Our target was a HIRAN domain-containing protein from Anaerolinea, possibly just one domain of the full protein.

Target sequence: MTRGNLMDSRRDFLKALLGMVAGTIIAPIARKKIPSRQKIVLLETHVAGFQYHEGMRRGVAKTLKSGVPLKLVREPQNLYDENAIAVHTLQGQHLGYIPRSLNEIPARIADQGIPLEAKVVKFHPRNEPWERLLIRVYQVIPEEEIL

Starting minibinder, 70 residues: QEEEGYREFELEFRGRRFTVRVPSEVDPGEIERFKRNMRRIEKHTPLEGYLALIRQFVRRALRRRRRRRQ

Co-folded model of the target and the binder:
């Protein structure tokens, strides 16, 4: 009886499936809803290739503070990786890439037209370049599509 | 009897097993690729994100099945 009060694999499976068949929620409709964007954290990762890009410049590096929004740029024509996702500042400075080992699912999501967003989690200018810029990647979903 | 042409596979997230059901139309190679990518991302995503990726995979498969049946 108490085993199910947290989560088990069968209940997790049903919740994942039921999220697609819609809940029977009888909620008051009196609240007016302006569509809002919900963000789901997909992954956190260091930016790959940082040493080859504009974040090595002092002026750019100084802007990479925790919480700063970043832009993800899909590069399906990239000759080395068809799943490439570049990481840019909002000013267009190229900082590097989502690591190849992690980029396939995010690339597929982006290619379906689902917005991805990112922001700086932490920047350590004294670390090795592959450990300097930690980012968090979000999938952005209109709240009305969560059903 | 409730076998509506579904295929099952398992994922593991930090010691917890999840059984995922998808339409049987989903290519087995696509399932194996998804499982591989989920293993790669496991250490980089919280449970909430992991579950969201599963939901999206299933939702996409269901949308494709609906399109084919219309």
């Amino acid at each position: 009886m108490t085993r199910g009060n947290l989560m088990d694999s069968r209940r997790d499976f049903l919740k994942a499936l039921l999220g697609m068949v819609a809940g029977t929620i009888i909620a008051p409709i009196a609240r007016k809803k302006i569509p809002s964007r919900q963000k789901i954290v997909l992954l956190e990762t260091h930016v790959a290739g940082f040493q080859y890009h504009e974040g090595m410049r002092r002026g750019v590096a100084k802007t990479l503070k925790s919480g700063v929004p970043l832009k993800l740029v899909r590069e399906p024509q990239n000759l080395y990786d068809e799943n490439a996702i570049a990481v840019h500042t909002l000013q267009g400075q190229h900082l590097g890439y989502i690591p190849r080992s992690l980029n396939e699912i995010p690339a597929r999501i982006a290619d379906q037209g689902i917005p991805l967003e990112a922001k700086v989690v932490k920047f350590h200018p004294r670390n090795e370049p592959w450990e300097r810029l930690l980012i968090r990647v979000y999938q952005v979903i209109p709240e009305e599509e969560i059903l | 009897q409730e076998e509506e042409g579904y295929r099952e596979f398992e994922l593991e997230f930090r010691g917890r097993r999840f059984t995922v059901r998808v339409p049987s139309e989903v290519d087995p190679g696509e399932i194996e690729r998804f499982k591989r990518n989920m293993r790669r991302i496991e250490k980089h995503t919280p449970l909430e994100g992991y579950l969201a990726l599963i939901r999206q995979f299933v939702r996409r498969a269901l949308r494709r099945r609906r399109r084919r049946r219309q």

The site combined a strand, Ile40 to Glu44, with a helical surface bearing Glu104, Ile105, Arg108, Ile109 and Gln112. The binder laid two helices and their connecting loop against it, offering nonpolar side chains to the isoleucines and leucines and hydrogen bonds to the strand's backbone. Every structure and outcome here was computed, and none was measured in an assay.

## Design 1: position 45

We begin with T45K, which came out far behind the starting design in the prediction. The binder's Thr45, in the connecting loop, had hydrogen-bonded to the backbone of the target's Leu42. With lysine, no reliable binding pose emerged. A long, charged side chain probably could not replace a short hydroxyl-bearing one so close to the strand.

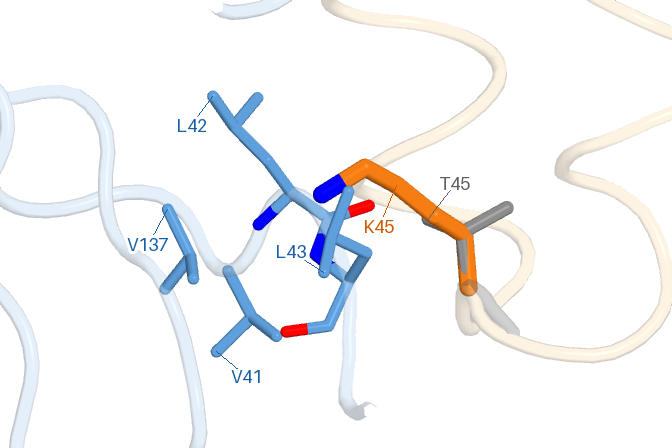
T45K overlaid on the earlier pose, with the old side chain gray, the new one orange, and target residues, including Val41, Leu42 and Leu43, blue. Throughout, dashed lines are the polar contacts of just the one model drawn; some don't hold up in repeat predictions, and the text doesn't count them.

## Design 2: positions 33 and 56

Together, R33Y and Q56K fell far behind in the prediction. Arg33, in the binder's first helix, had formed a salt bridge with the target's Glu104. Gln56, in the second, had rested on the target's Ile109 and hydrogen-bonded to Gln112. The variant could not be placed with confidence, and this design alone could not apportion the blame.

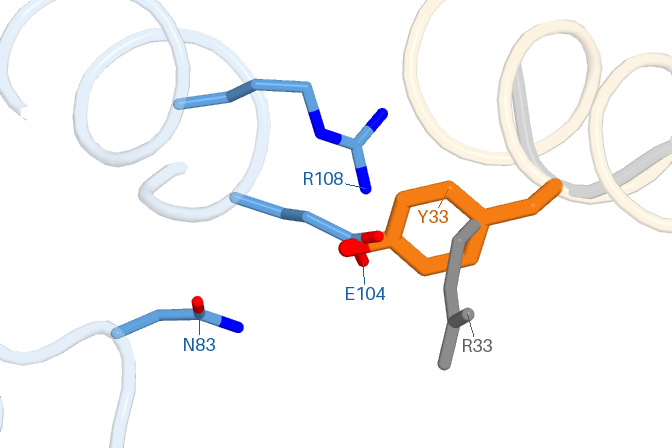
R33Y overlaid on the earlier pose, near the target's Asn83, Glu104 and Arg108.

## Design 3: position 21

The prediction put R21V behind the starting design. Arg21, on the binder's second strand, had made no persistent contact with the target, yet with valine the pose became uncertain. The contacts did not explain this loss.

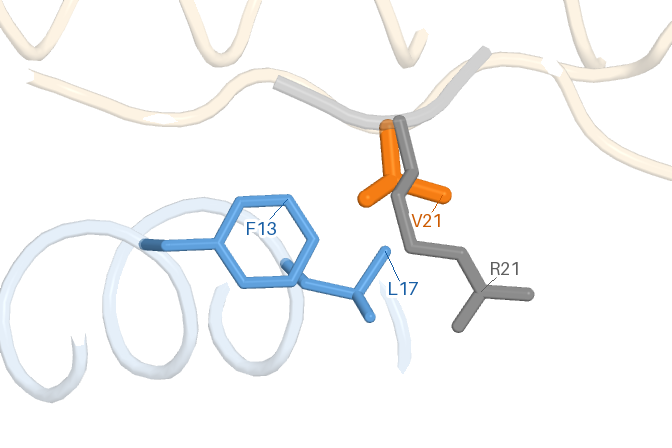
R21V overlaid on the earlier pose, with the target's Phe13 and Leu17.

## Design 4: positions 17 and 41

R17Q with I41P came out far behind in the prediction. The binder's Arg17, on its second strand, had no lasting target contact, while Ile41, in its first helix, had leaned on the target's Leu43. No convincing pose remained. Proline disrupts helices, making it the likelier culprit, although neither substitution was tried alone.

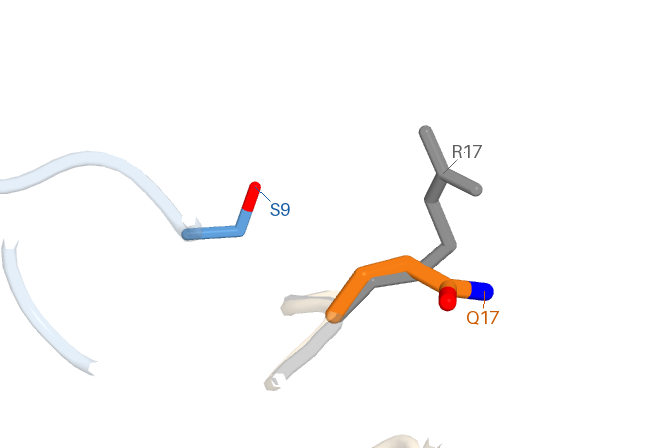
R17Q overlaid on the earlier pose, with the target's Ser9.

## Design 5: positions 44 and 59

Next, H44M and R59H landed far behind in the prediction. His44, ending the binder's first helix, had hydrogen-bonded to the backbone of the target's Glu44 through both main chain and side chain, and had touched Leu102. Arg59, in the second helix, had only grazed the target's Glu145. The model found no dependable pose. Methionine's inability to replace histidine's side-chain bond may have mattered, but the effects were not separated.

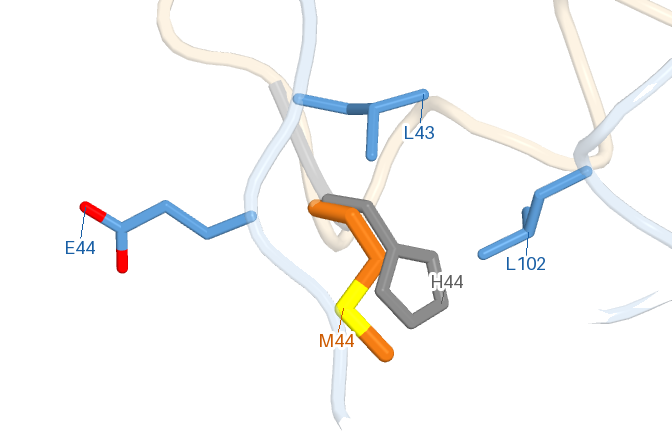
H44M overlaid on the earlier pose, beside the target's Leu43, Glu44 and Leu102.

## Design 6: position 45

T45L finished far behind the starting design in the prediction. Leucine, like lysine, left the binder without a trustworthy pose. Both are larger than threonine and lack its hydroxyl, suggesting that this loop position depended on a compact hydrogen-bond partner for the backbone of the target's Leu42.

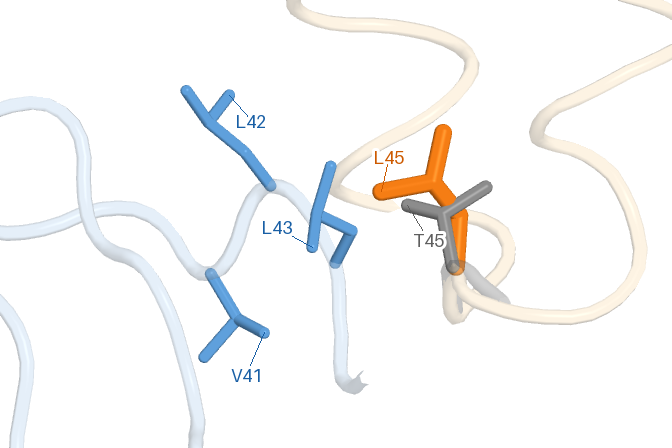
T45L overlaid on the earlier pose, beside the target's Val41, Leu42 and Leu43.

## Design 7: position 52

A52L came out ahead in the prediction and became the working design. Ala52, in the binder's second helix, had touched only the target's Ile40, whereas leucine also reached Leu42, Gln139 and Ile141. It probably filled a largely nonpolar space that alanine had left open. As the pose shifted, the binder's Thr45 settled against Leu42. At the target's Gln112, the binder's Arg60 gained contact and Arg63 a hydrogen bond, while Gln56 lost its bond.

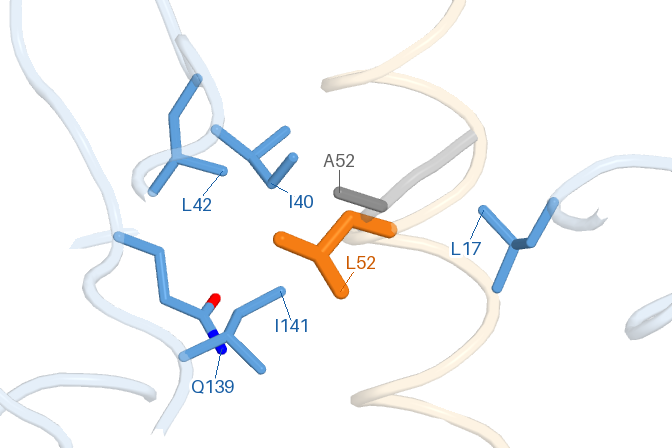
A52L among the target's Leu17, Ile40, Leu42, Gln139 and Ile141.

## Design 8: position 37

With N37K, the prediction dropped far behind the working design. Asn37, in the binder's first helix, had hydrogen-bonded to the target's Glu104 and nestled against it and Ile105. Lysine might seem a natural partner for glutamate, but it yielded no credible pose. The fit of the short amide apparently mattered more than an opposite charge.

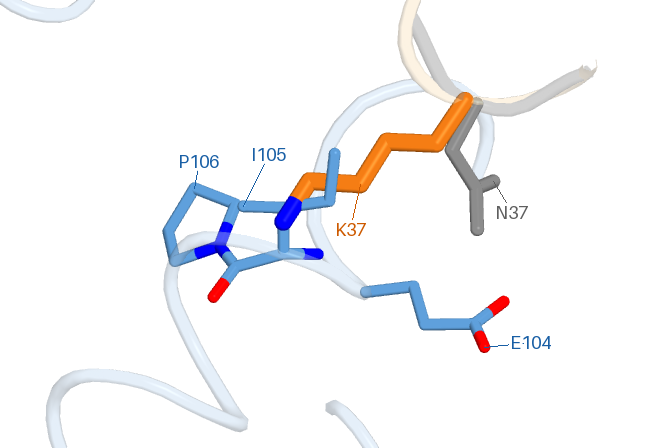
N37K overlaid on the earlier pose, near the target's Glu104, Ile105 and Pro106.

## Design 9: position 33

On its own, R33Y came out far behind the working design in the prediction. The binder's Arg33 had lain against the target's Glu104 in a salt bridge, which neutral tyrosine cannot form, and the variant had no well-defined pose. Losing that charge pair was a plausible cause, and may also have hurt design 2.

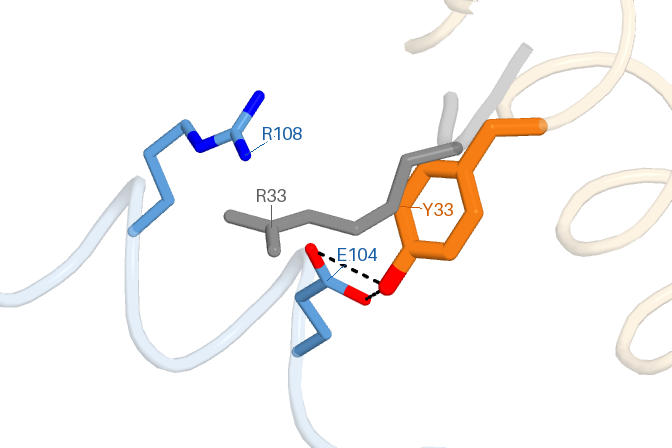
R33Y with the target's Glu104 and Arg108.

## Design 10: position 62

L62E moved ahead in the prediction and joined A52L in the working design. Leu62, in the binder's second helix, had touched the target's Arg10, but glutamate kept no regular target contact. The pose shifted, and the binder's Arg55 and Arg59 hydrogen-bonded to the backbones of the target's Ile146 and Glu145, respectively, while its Gln56 bonded to Gln139. Meanwhile, the binder's Phe34, Ile41 and Leu52 lost contact with Ile105, Leu43 and Gln139, respectively. Any benefit therefore seemed indirect, perhaps arising from the repositioned helix.

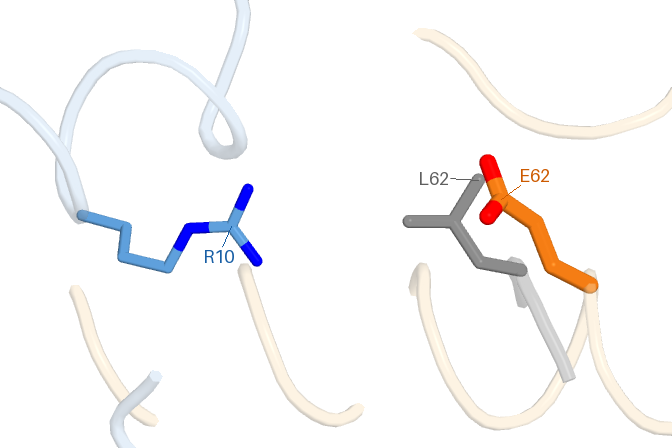
L62E with the target's Arg10.

## Design 11: positions 56 and 60

The pair Q56N and R60E, both in the binder's second helix, came out ahead in the prediction, and both entered the working design. Asn56 preserved glutamine's hydrogen bond to the target's Gln139. Arg60 had sat near the like-charged target Arg108, whereas Glu60 formed a salt bridge with it and hydrogen-bonded to Gln112. Turning repulsion into attraction was an appealing explanation, although neither substitution was isolated.

The pose moved again. The binder's Phe34 and Ile41 regained their contacts and its Glu48 paired with the target's Arg10, while Arg55 and Arg59 gave up their backbone bonds.

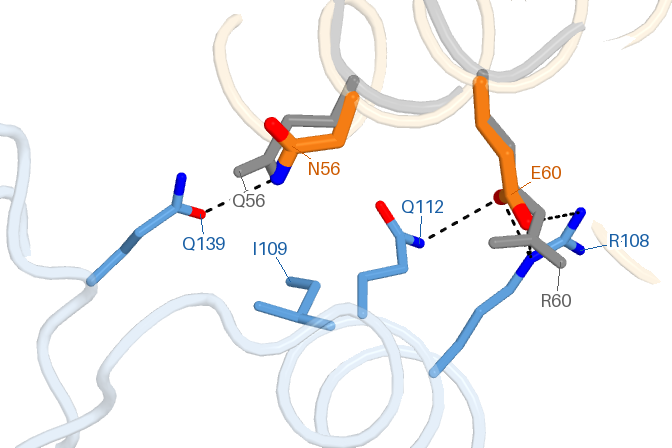
R60E and Q56N, with the old binder overlaid on the new pose, near the target's Arg108, Ile109, Gln112 and Gln139.

## Design 12: position 21

R21E drew about level with the working design in the prediction and was not kept. The binder's Arg21 had only brushed the target's Val21. In a shifted pose, Glu21 formed a salt bridge with the target's Arg10, but the binder's Glu48 lost its own. Arg10 had apparently just changed partners.

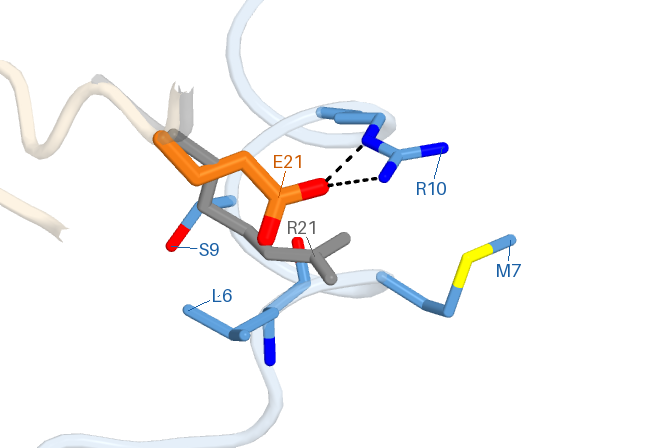
R21E, with the old binder overlaid on the new pose, near the target's Leu6, Met7, Ser9 and Arg10.

## Design 13: position 56

The prediction placed N56I far behind the working design. Isoleucine touched the target's Ile109 but could not keep asparagine's hydrogen bond to Gln139. The binder's Arg59 also lost its salt bridge to Glu145, and Glu60 lost its bridge to Arg108 and its bond to Gln112. Nonpolar contact seemed poor compensation for disturbing this polar network.

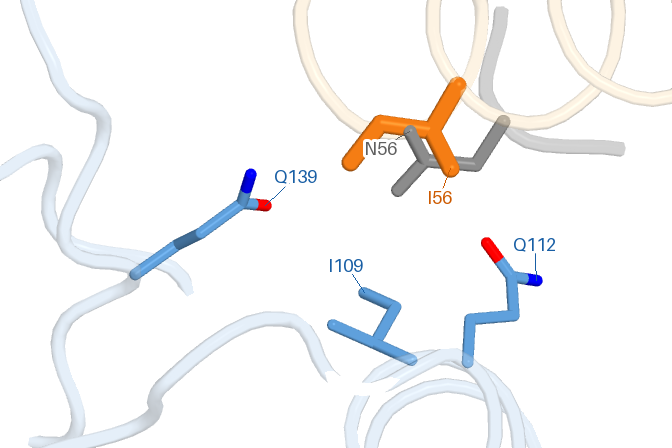
N56I with the target's Ile109, Gln112 and Gln139.

## Design 14: positions 47 and 60

L47F and E60D together ran about even with the working design in the prediction, and neither was adopted. At position 47, early in the binder's second helix, neither side chain engaged the target consistently. Asp60 retained the salt bridge to the target's Arg108, but it no longer hydrogen-bonded to Gln112, and neither did the binder's Arg63. This suggested that the negative charge mattered more than those bonds.

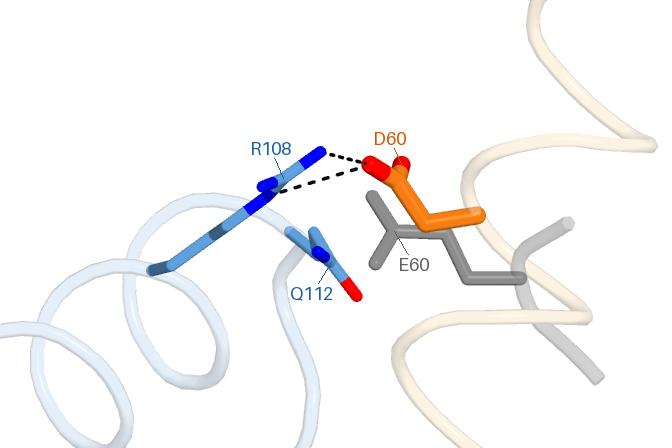
E60D with the target's Arg108 and Gln112.

## Design 15: position 48

E48N left the prediction essentially unchanged, so the working design stood. Glu48, in the binder's second helix, had paired with the target's Arg10 and rested on Ile40, while asparagine merely skimmed Ile40. That salt bridge apparently contributed little.

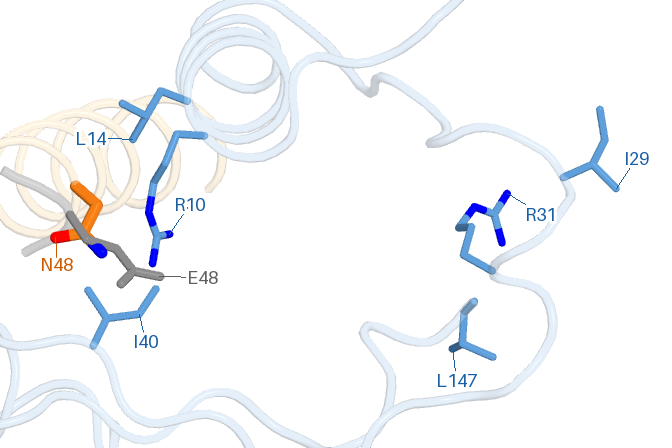
E48N with target residues including Arg10, Leu14 and Ile40.

## Design 16: position 52

L52F came out behind the working design in the prediction. The binder's Leu52 had been touching the target's Ile40, Gln139 and Ile141, and phenylalanine exchanged Ile141 for Leu42. The pose shifted, the binder's Asn56 switched its hydrogen bond from Gln139 to Gln112, and Arg63 lost its bond to Gln112. If alanine had underfilled this space, the rigid ring probably crowded it.

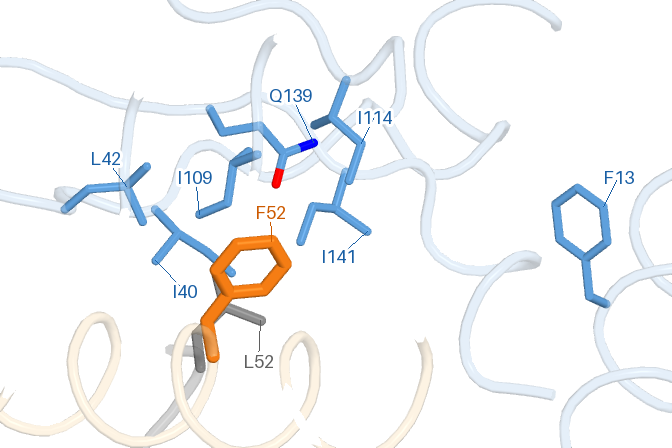
L52F among target residues including Ile40, Leu42, Gln139 and Ile141.

## What the predictions favored

The best overall was design 11, carrying A52L, Q56N, R60E and L62E. It came out far ahead of the start in the prediction, with a confidently modelled interface.

Final sequence: QEEEGYREFELEFRGRRFTVRVPSEVDPGEIERFKRNMRRIEKHTPLEGYLLLIRNFVREAERRRRRRRQ

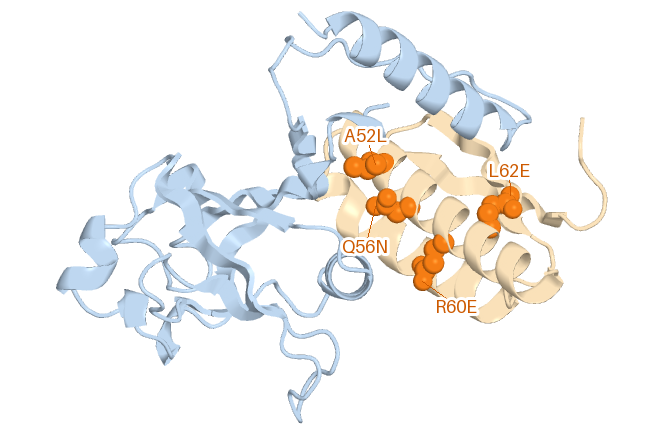
The final complex, with the target pale blue, the binder pale orange, and side chains that differ from the start as orange spheres.

The predictions favored a nonpolar center, with the binder's Phe34, Met38, Ile41 and Leu53 covering the target's Leu42, Leu43 and Ile105. Beside Ile40 and Ile141, binder position 52 did best with a medium-sized aliphatic side chain, leucine surpassing both alanine and phenylalanine.

Around that center, they favored closely fitted polar groups on the binder: Arg33 and Asn37 at the target's Glu104, His44 and Thr45 along the strand's backbone, an amide at position 56 near Gln139, and an acid at position 60 facing Arg108. The support for His44 and the acid came from paired substitutions. Glutamate was preferred to leucine at binder position 62 despite making no lasting contact, while salt bridges to the target's Arg10 seemed optional.

The predictions argued against tyrosine at binder position 33, lysine at 37, lysine or leucine at 45, isoleucine at 56, valine at 21 and, less directly, proline within the first helix.